Designing a minibinder against a bacterial BrnT family toxin

Target, a BrnT family toxin: MPAIFDEIEWDQGNRDKCGKHGVSVDEIEYALRGLPLIVEDPSHSTQEQRFRAIGRNEAGRPIFVVFTVRQRGERFLARPLSARYMHSKEVRFYEQDQA

Starting binder: QSPSALSVFFELYQVIIRKGDPEAYRIAYRKIRKKLKKSNSPKAIKMEALFDQFMVEMMNASPDEQRKIFKKYMRIMFKLDKEDDDDDDDQ

This is the structural model for those sequences.
Amino acid sequence: MPAIFDEIEWDQGNRDKCGKHGVSVDEIEYALRGLPLIVEDPSHSTQEQRFRAIGRNEAGRPIFVVFTVRQRGERFLARPLSARYMHSKEVRFYEQDQA
Amino acid sequence: QSPSALSVFFELYQVIIRKGDPEAYRIAYRKIRKKLKKSNSPKAIKMEALFDQFMVEMMNASPDEQRKIFKKYMRIMFKLDKEDDDDDDDQ
């Protein structure tokens, strides 16, 4: 199953927030469509459950995306909230088997 | 505090898809099942039954069928989380 989500949901609000750290829309979409590692974002989320995606852009650079899941009928969408590049130590932390 | 059904579902899915290792898959499934049994909450009991059903359906399915089964259970897990969250929003 190459893609988890049917679409990536964008509006002006999340486009502005996700651009703050220099990660492009194209990089975020590539990371989210490429089978990222997904974990729950800590419970400081108040109204809507959040997830962390650890993915990569086309050049292989690791990207950290916080997103929520939206449902429209039979489709599931990821709505990004923030995005940034990751340091190698951080990537290794998430890629360890935490079982 | 129980983990979300969707979060646990993503964890299991990633082991199946990313690692492709039958042993890693079997270990991850057993660990998830143990966590749910220890929680023993009404949500955890539902989740255990649903993950057991998911695993049976996936093991008996062709690759094309597995895609449909995955979306079916993702929907179920998403709804389970929304029911719990919506009921608690009045705090």

All structures and binding effects described here are computed predictions rather than laboratory measurements.

1. Our model suggests that the binder change R18→Q leaves recognition of the target about the same. The arginine, on helix 1, hydrogen-bonds to the backbone of target L35, whereas glutamine only grazes that residue. The bond seems dispensable here, and the starting design stays.

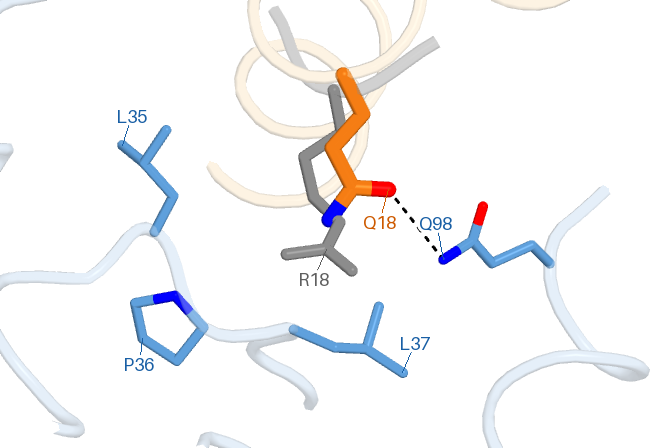
R18→Q near target L35, P36, L37 and Q98, with the old side chain gray, the new one orange and target residues blue. Dashes in these pictures mark polar contacts in a single prediction; a bond that most other predictions lack is treated as absent in the text.

2. The M74→F variant shows no real predicted gain or loss. On helix 4, methionine touches target F5 and F76, and the ring adds target I4 and V69. Binder L6 and F10 lose target V69, however, which may offset that. The change is not kept.

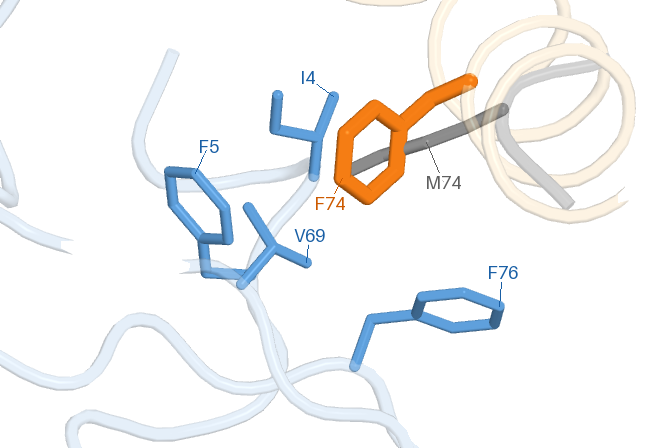
M74→F among target I4, F5, V69 and F76.

3. Per the model, S7→V probably boosts affinity for the target. Valine keeps serine's contact with target E40 and reaches target F51, a plausible partner for its nonpolar branches. Binder Y13 gains a hydrogen bond to the backbone of target P36, while binder S4 loses one to target Q49. This becomes the best design so far.

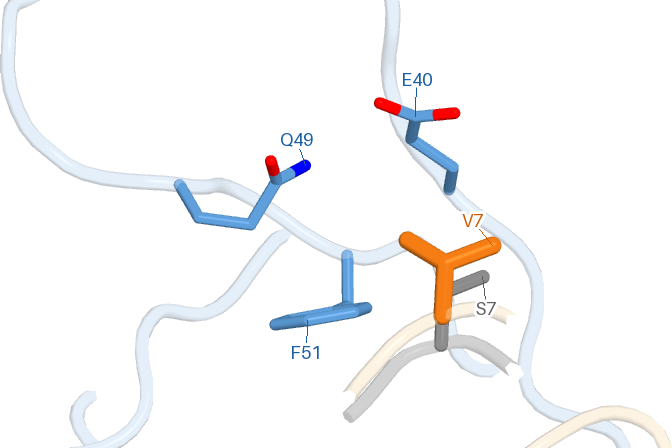
S7→V beside target E40, Q49 and F51.

4. With R18→K, predicted affinity falls. Arginine now lies along target L35, P36 and L37 besides making its backbone bond, while lysine merely brushes target Q98. The charge is unchanged, so losing that broader packing is a likelier cause. R18 stays.

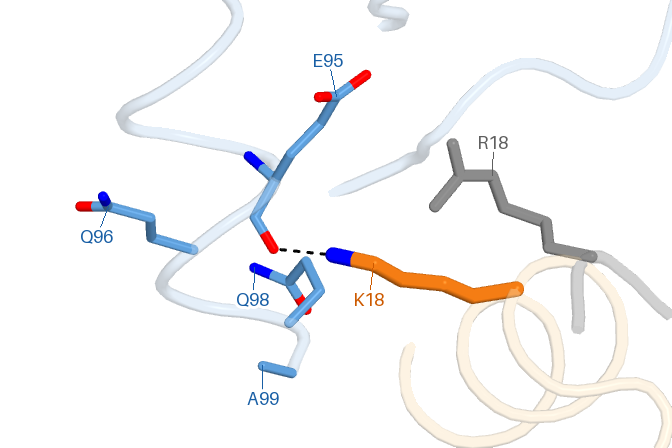
R18→K, with the old binder overlaid on the new pose, near target E95, Q96, Q98 and A99.

5. As I read the prediction, Q14→N, R67→V and M74→F together are a large gain for binding. Asparagine preserves the contact with target L37 and the bond to the backbone of target I38, and valine takes over against target P2. Phenylalanine again adds target I4 and V69, and binder S4 recovers its bond to target Q49. M74→F alone was neutral earlier, so no single change can claim the credit. All three carry forward.

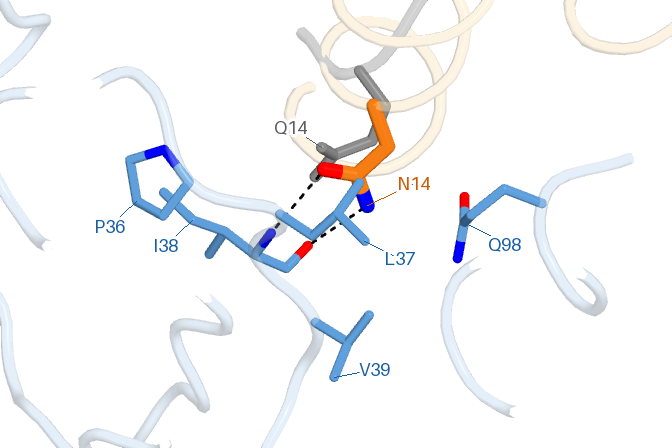
Q14→N beside target P36, L37, I38, V39 and Q98.

6. Our model suggests that I17→V, R18→K and F74→W together hardly affect recognition. Valine still meets target L37, and lysine trades arginine's backbone bonds at target Y94 and E95 for one at target Q96. Tryptophan keeps phenylalanine's partners and bonds to the backbone of target I4, so a larger ring appears to fit. None is adopted.

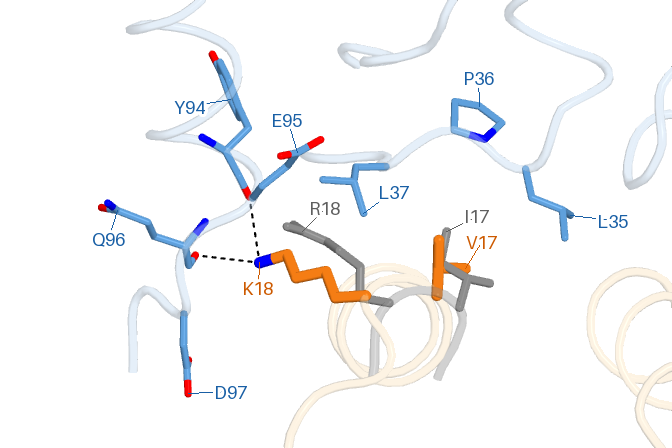
R18→K and I17→V near target L37, Y94, E95 and Q96.

7. The P63→K variant is one to drop, predicted to bind far worse. Neither residue holds a lasting contact with the target, so direct contacts do not explain this. Proline may set the start of helix 4, an indirect role that could explain why distant binder I17 and R18 lose target L37 and E95, respectively.

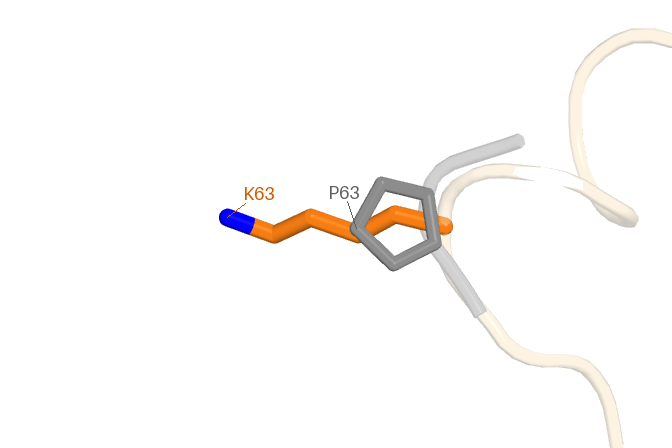
P63→K, with no target residue close enough to draw.

8. Per the model, I17→V alone probably does little to affinity. Both side chains rest on target L37, suggesting that isoleucine's extra carbon is unnecessary. I17 remains.

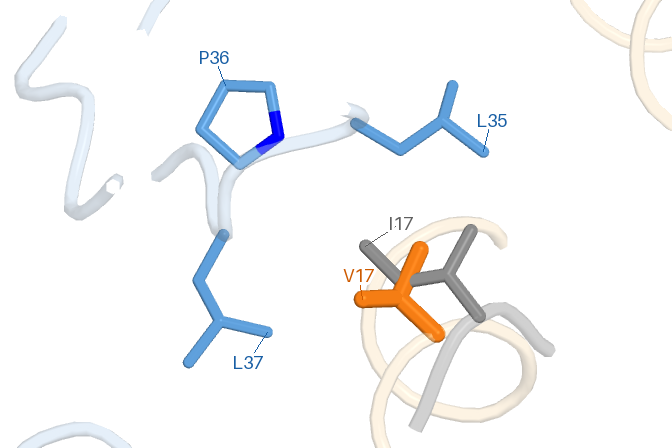
I17→V beside target L35, P36 and L37.

9. With V67→N, K71→W and F74→S, computed affinity falls sharply. Asparagine still touches target P2, but tryptophan gives up lysine's salt bridge to target D6. Serine leaves the hydrophobic patch of target I4, F5, V69 and F76 without its ring. Either loss could matter, and the set is discarded.

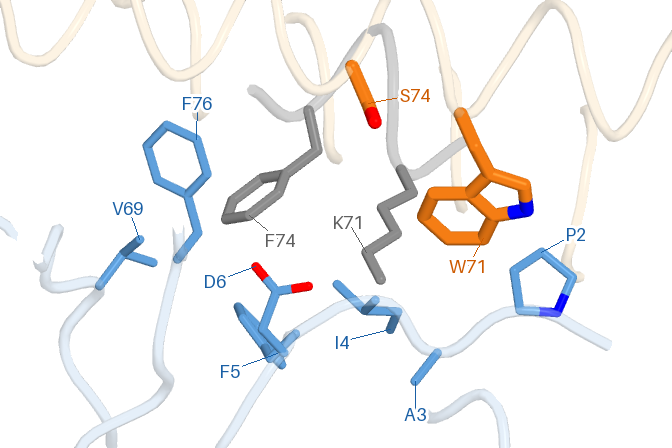
K71→W and F74→S with target P2 through D6, V69 and F76.

10. The way I see it, R18→Q, E48→V and K71→R together are a predicted gain for binding. Glutamine keeps the bond to the backbone of target E95 and adds contact with target L37. Arginine retains the salt bridge to target D6 and adds packing and a backbone bond at target A3. Binder position 48 has no lasting target contact either way. The contributions cannot be separated, and all three join the best design so far.

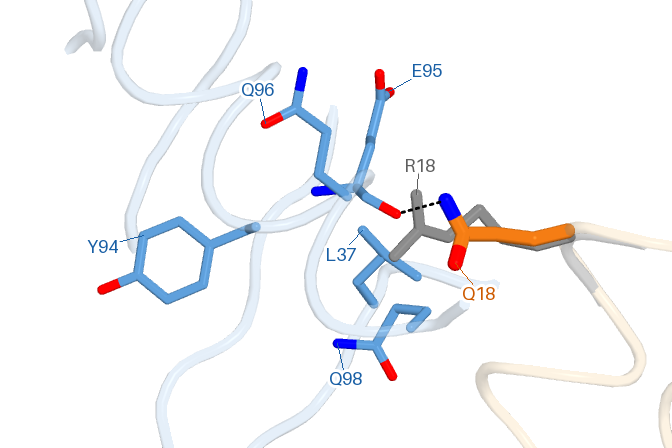
R18→Q near target L37, Y94, E95 and Q98.

11. Our model suggests that F70→Y, R75→V and F78→P severely hinder recognition. Tyrosine loses faint contacts with target I4 and L35, and valine forfeits target F76 and a salt bridge to target D6. Proline only skims target V69 and Q71, misses target F76 and may also distort helix 4. None is kept.

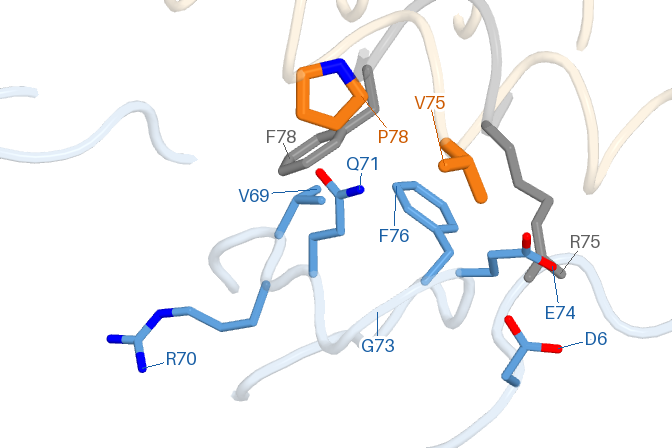
F78→P and R75→V near target D6, V69, Q71, E74 and F76.

12. The variant with I17→V, F74→Y and K79→P is one to drop, with far weaker modelled binding. Valine shifts from target L37 to L35, though this change was harmless alone earlier. Tyrosine retains only target F76, perhaps because its hydroxyl suits the nonpolar patch poorly. Proline loses lysine's contact with target F76 and may disrupt the helix.

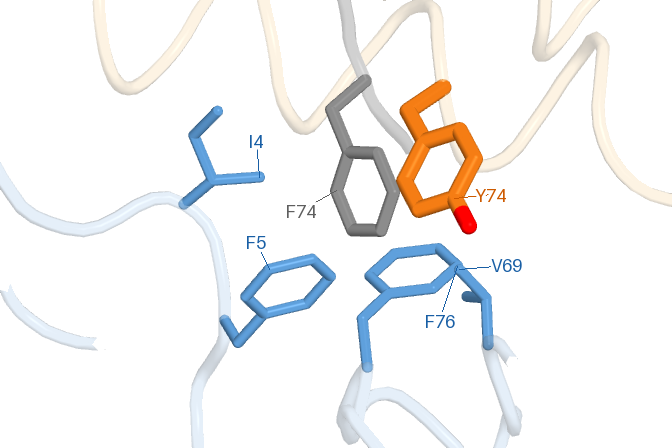
F74→Y with target I4, F5, V69 and F76.

13. Per the model, R71→N probably lowers affinity. The short, neutral asparagine scarcely reaches target A3 and I4, and loses both the backbone bond to target A3 and the salt bridge to target D6. Length and positive charge seem useful here, so R71 stays.

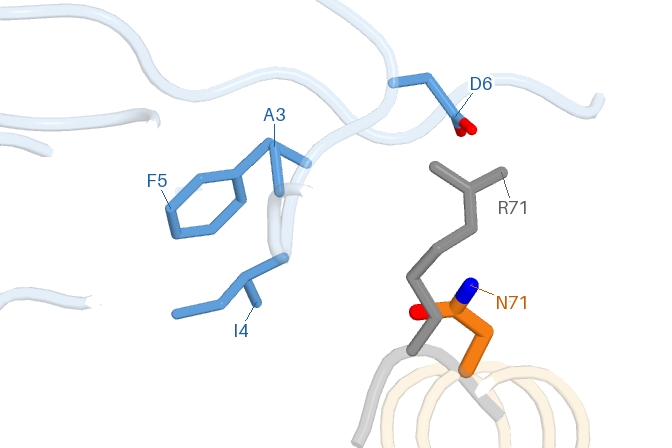
R71→N beside target A3, I4, F5 and D6.

14. With L6→D, predicted affinity falls steeply. Aspartate sits against target F51 as leucine does, but holding a carboxylate against a nonpolar ring is probably costly. The hydrogen bonds from binder S4 to target Q49 and from binder Q18 to target E95 also disappear. L6 is retained.

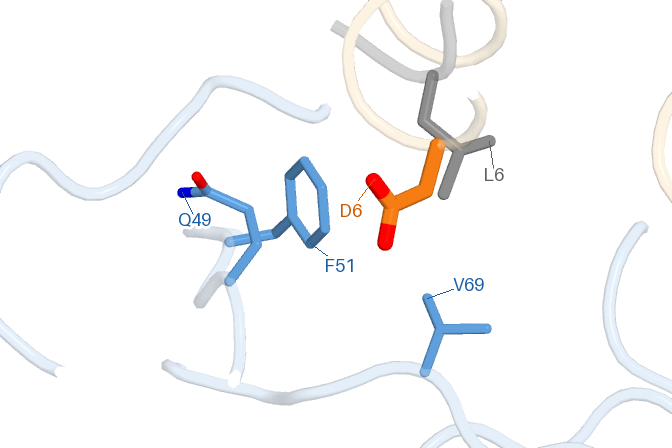
L6→D near target Q49, F51 and V69.

15. As I read the prediction, R75→K is a non-event for binding. Lysine reproduces the salt bridge to target D6 and the contact with target F76, so either long, positive side chain seems to serve. Binder R75 stays.

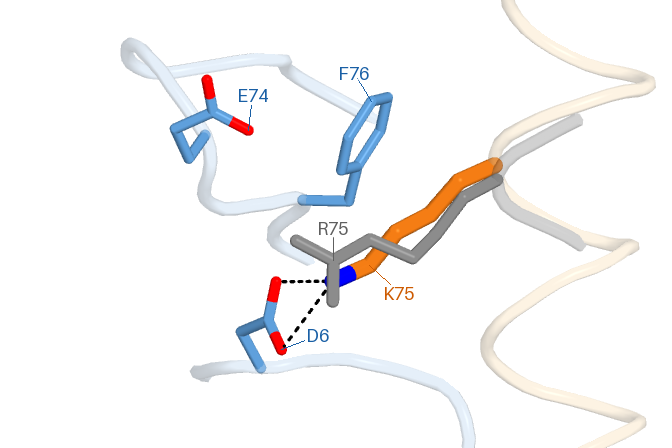
R75→K with target D6, E74 and F76.

16. Our model suggests that F78→Y makes little difference to recognition. Both rings lie against target V69, Q71 and F76, and the hydroxyl appears to be tolerated without adding anything. F78 remains.

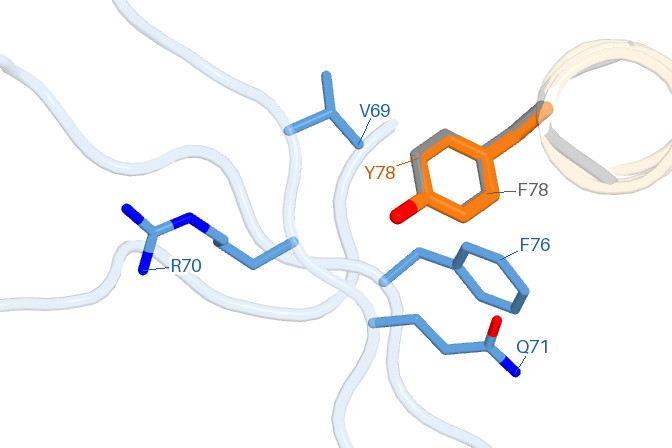
F78→Y beside target V69, R70, Q71 and F76.

17. The variant with Y13→E, F74→K and R75→H is expected to bind far worse and is dropped. Glutamate loses tyrosine's hold on target L35, P36 and I38. Lysine brings charge to the hydrophobic patch, bonding to the backbone of target I4 but packing only against target F76. Histidine swaps the salt bridge to target D6 for hydrogen bonds to target Q71 and E74. The whole binder shifts and its N14 loses target L37 and I38, so blame cannot be assigned to one change.

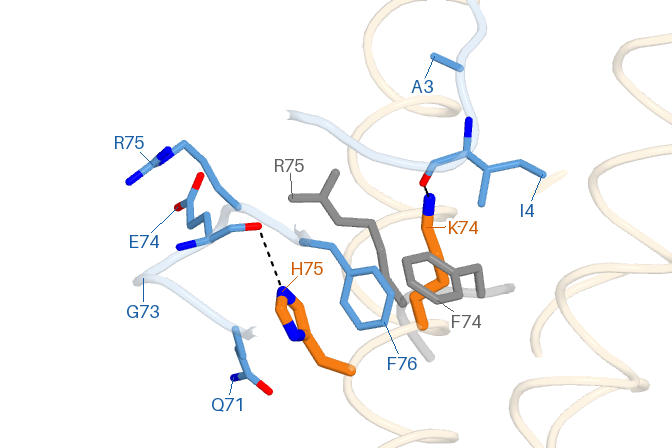
R75→H and F74→K near target I4, Q71, E74 and F76.

18. Per the model, K79→R probably leaves affinity about where it was. Arginine keeps the contact with target F76 and adds a salt bridge to target E74, which may be too exposed to water to help. The change is not adopted.

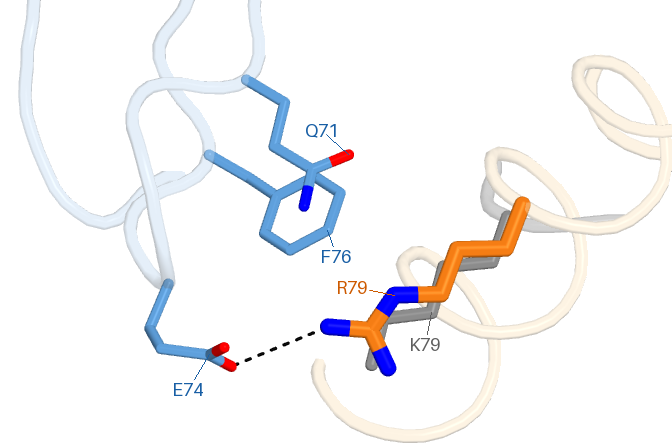
K79→R beside target Q71, E74 and F76.

The best design overall is variant 10, which carries S7→V, Q14→N, R18→Q, E48→V, R67→V, K71→R and M74→F. It is predicted to bind far better than the starting design, and its interface is modelled with confidence.

Final binder: QSPSALVVFFELYNVIIQKGDPEAYRIAYRKIRKKLKKSNSPKAIKMVALFDQFMVEMMNASPDEQVKIFRKYFRIMFKLDKEDDDDDDDQ

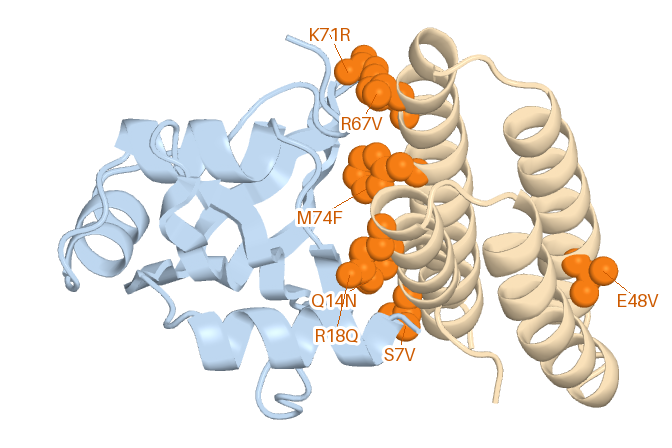
The final complex, with the target pale blue, the binder pale orange and side chains that differ from the start as orange spheres.

The predictions favor a largely nonpolar face on binder helices 1 and 4, bordered by polar contacts. On helix 1, that means hydrophobic L6 and F10 against target F51, with valine preferred to serine at position 7. Binder Y13, N14 and Q18 hydrogen-bond to the target backbone at P36, I38 and E95, respectively, while isoleucine or valine at position 17 covers target L37.

On helix 4, they favor phenylalanine, or possibly tryptophan, at position 74 against target I4, F5, V69 and F76, and phenylalanine or tyrosine at 78. Long, positive side chains at 71 and 75 pair with target D6. The predictions argue against aspartate at binder position 6, a short neutral residue at 71, and lysine in place of P63, even though that proline lies outside the interface. Small polar, charged or tyrosine side chains at 74 and proline at 78 or 79 also look best avoided, although that evidence comes only from combined changes.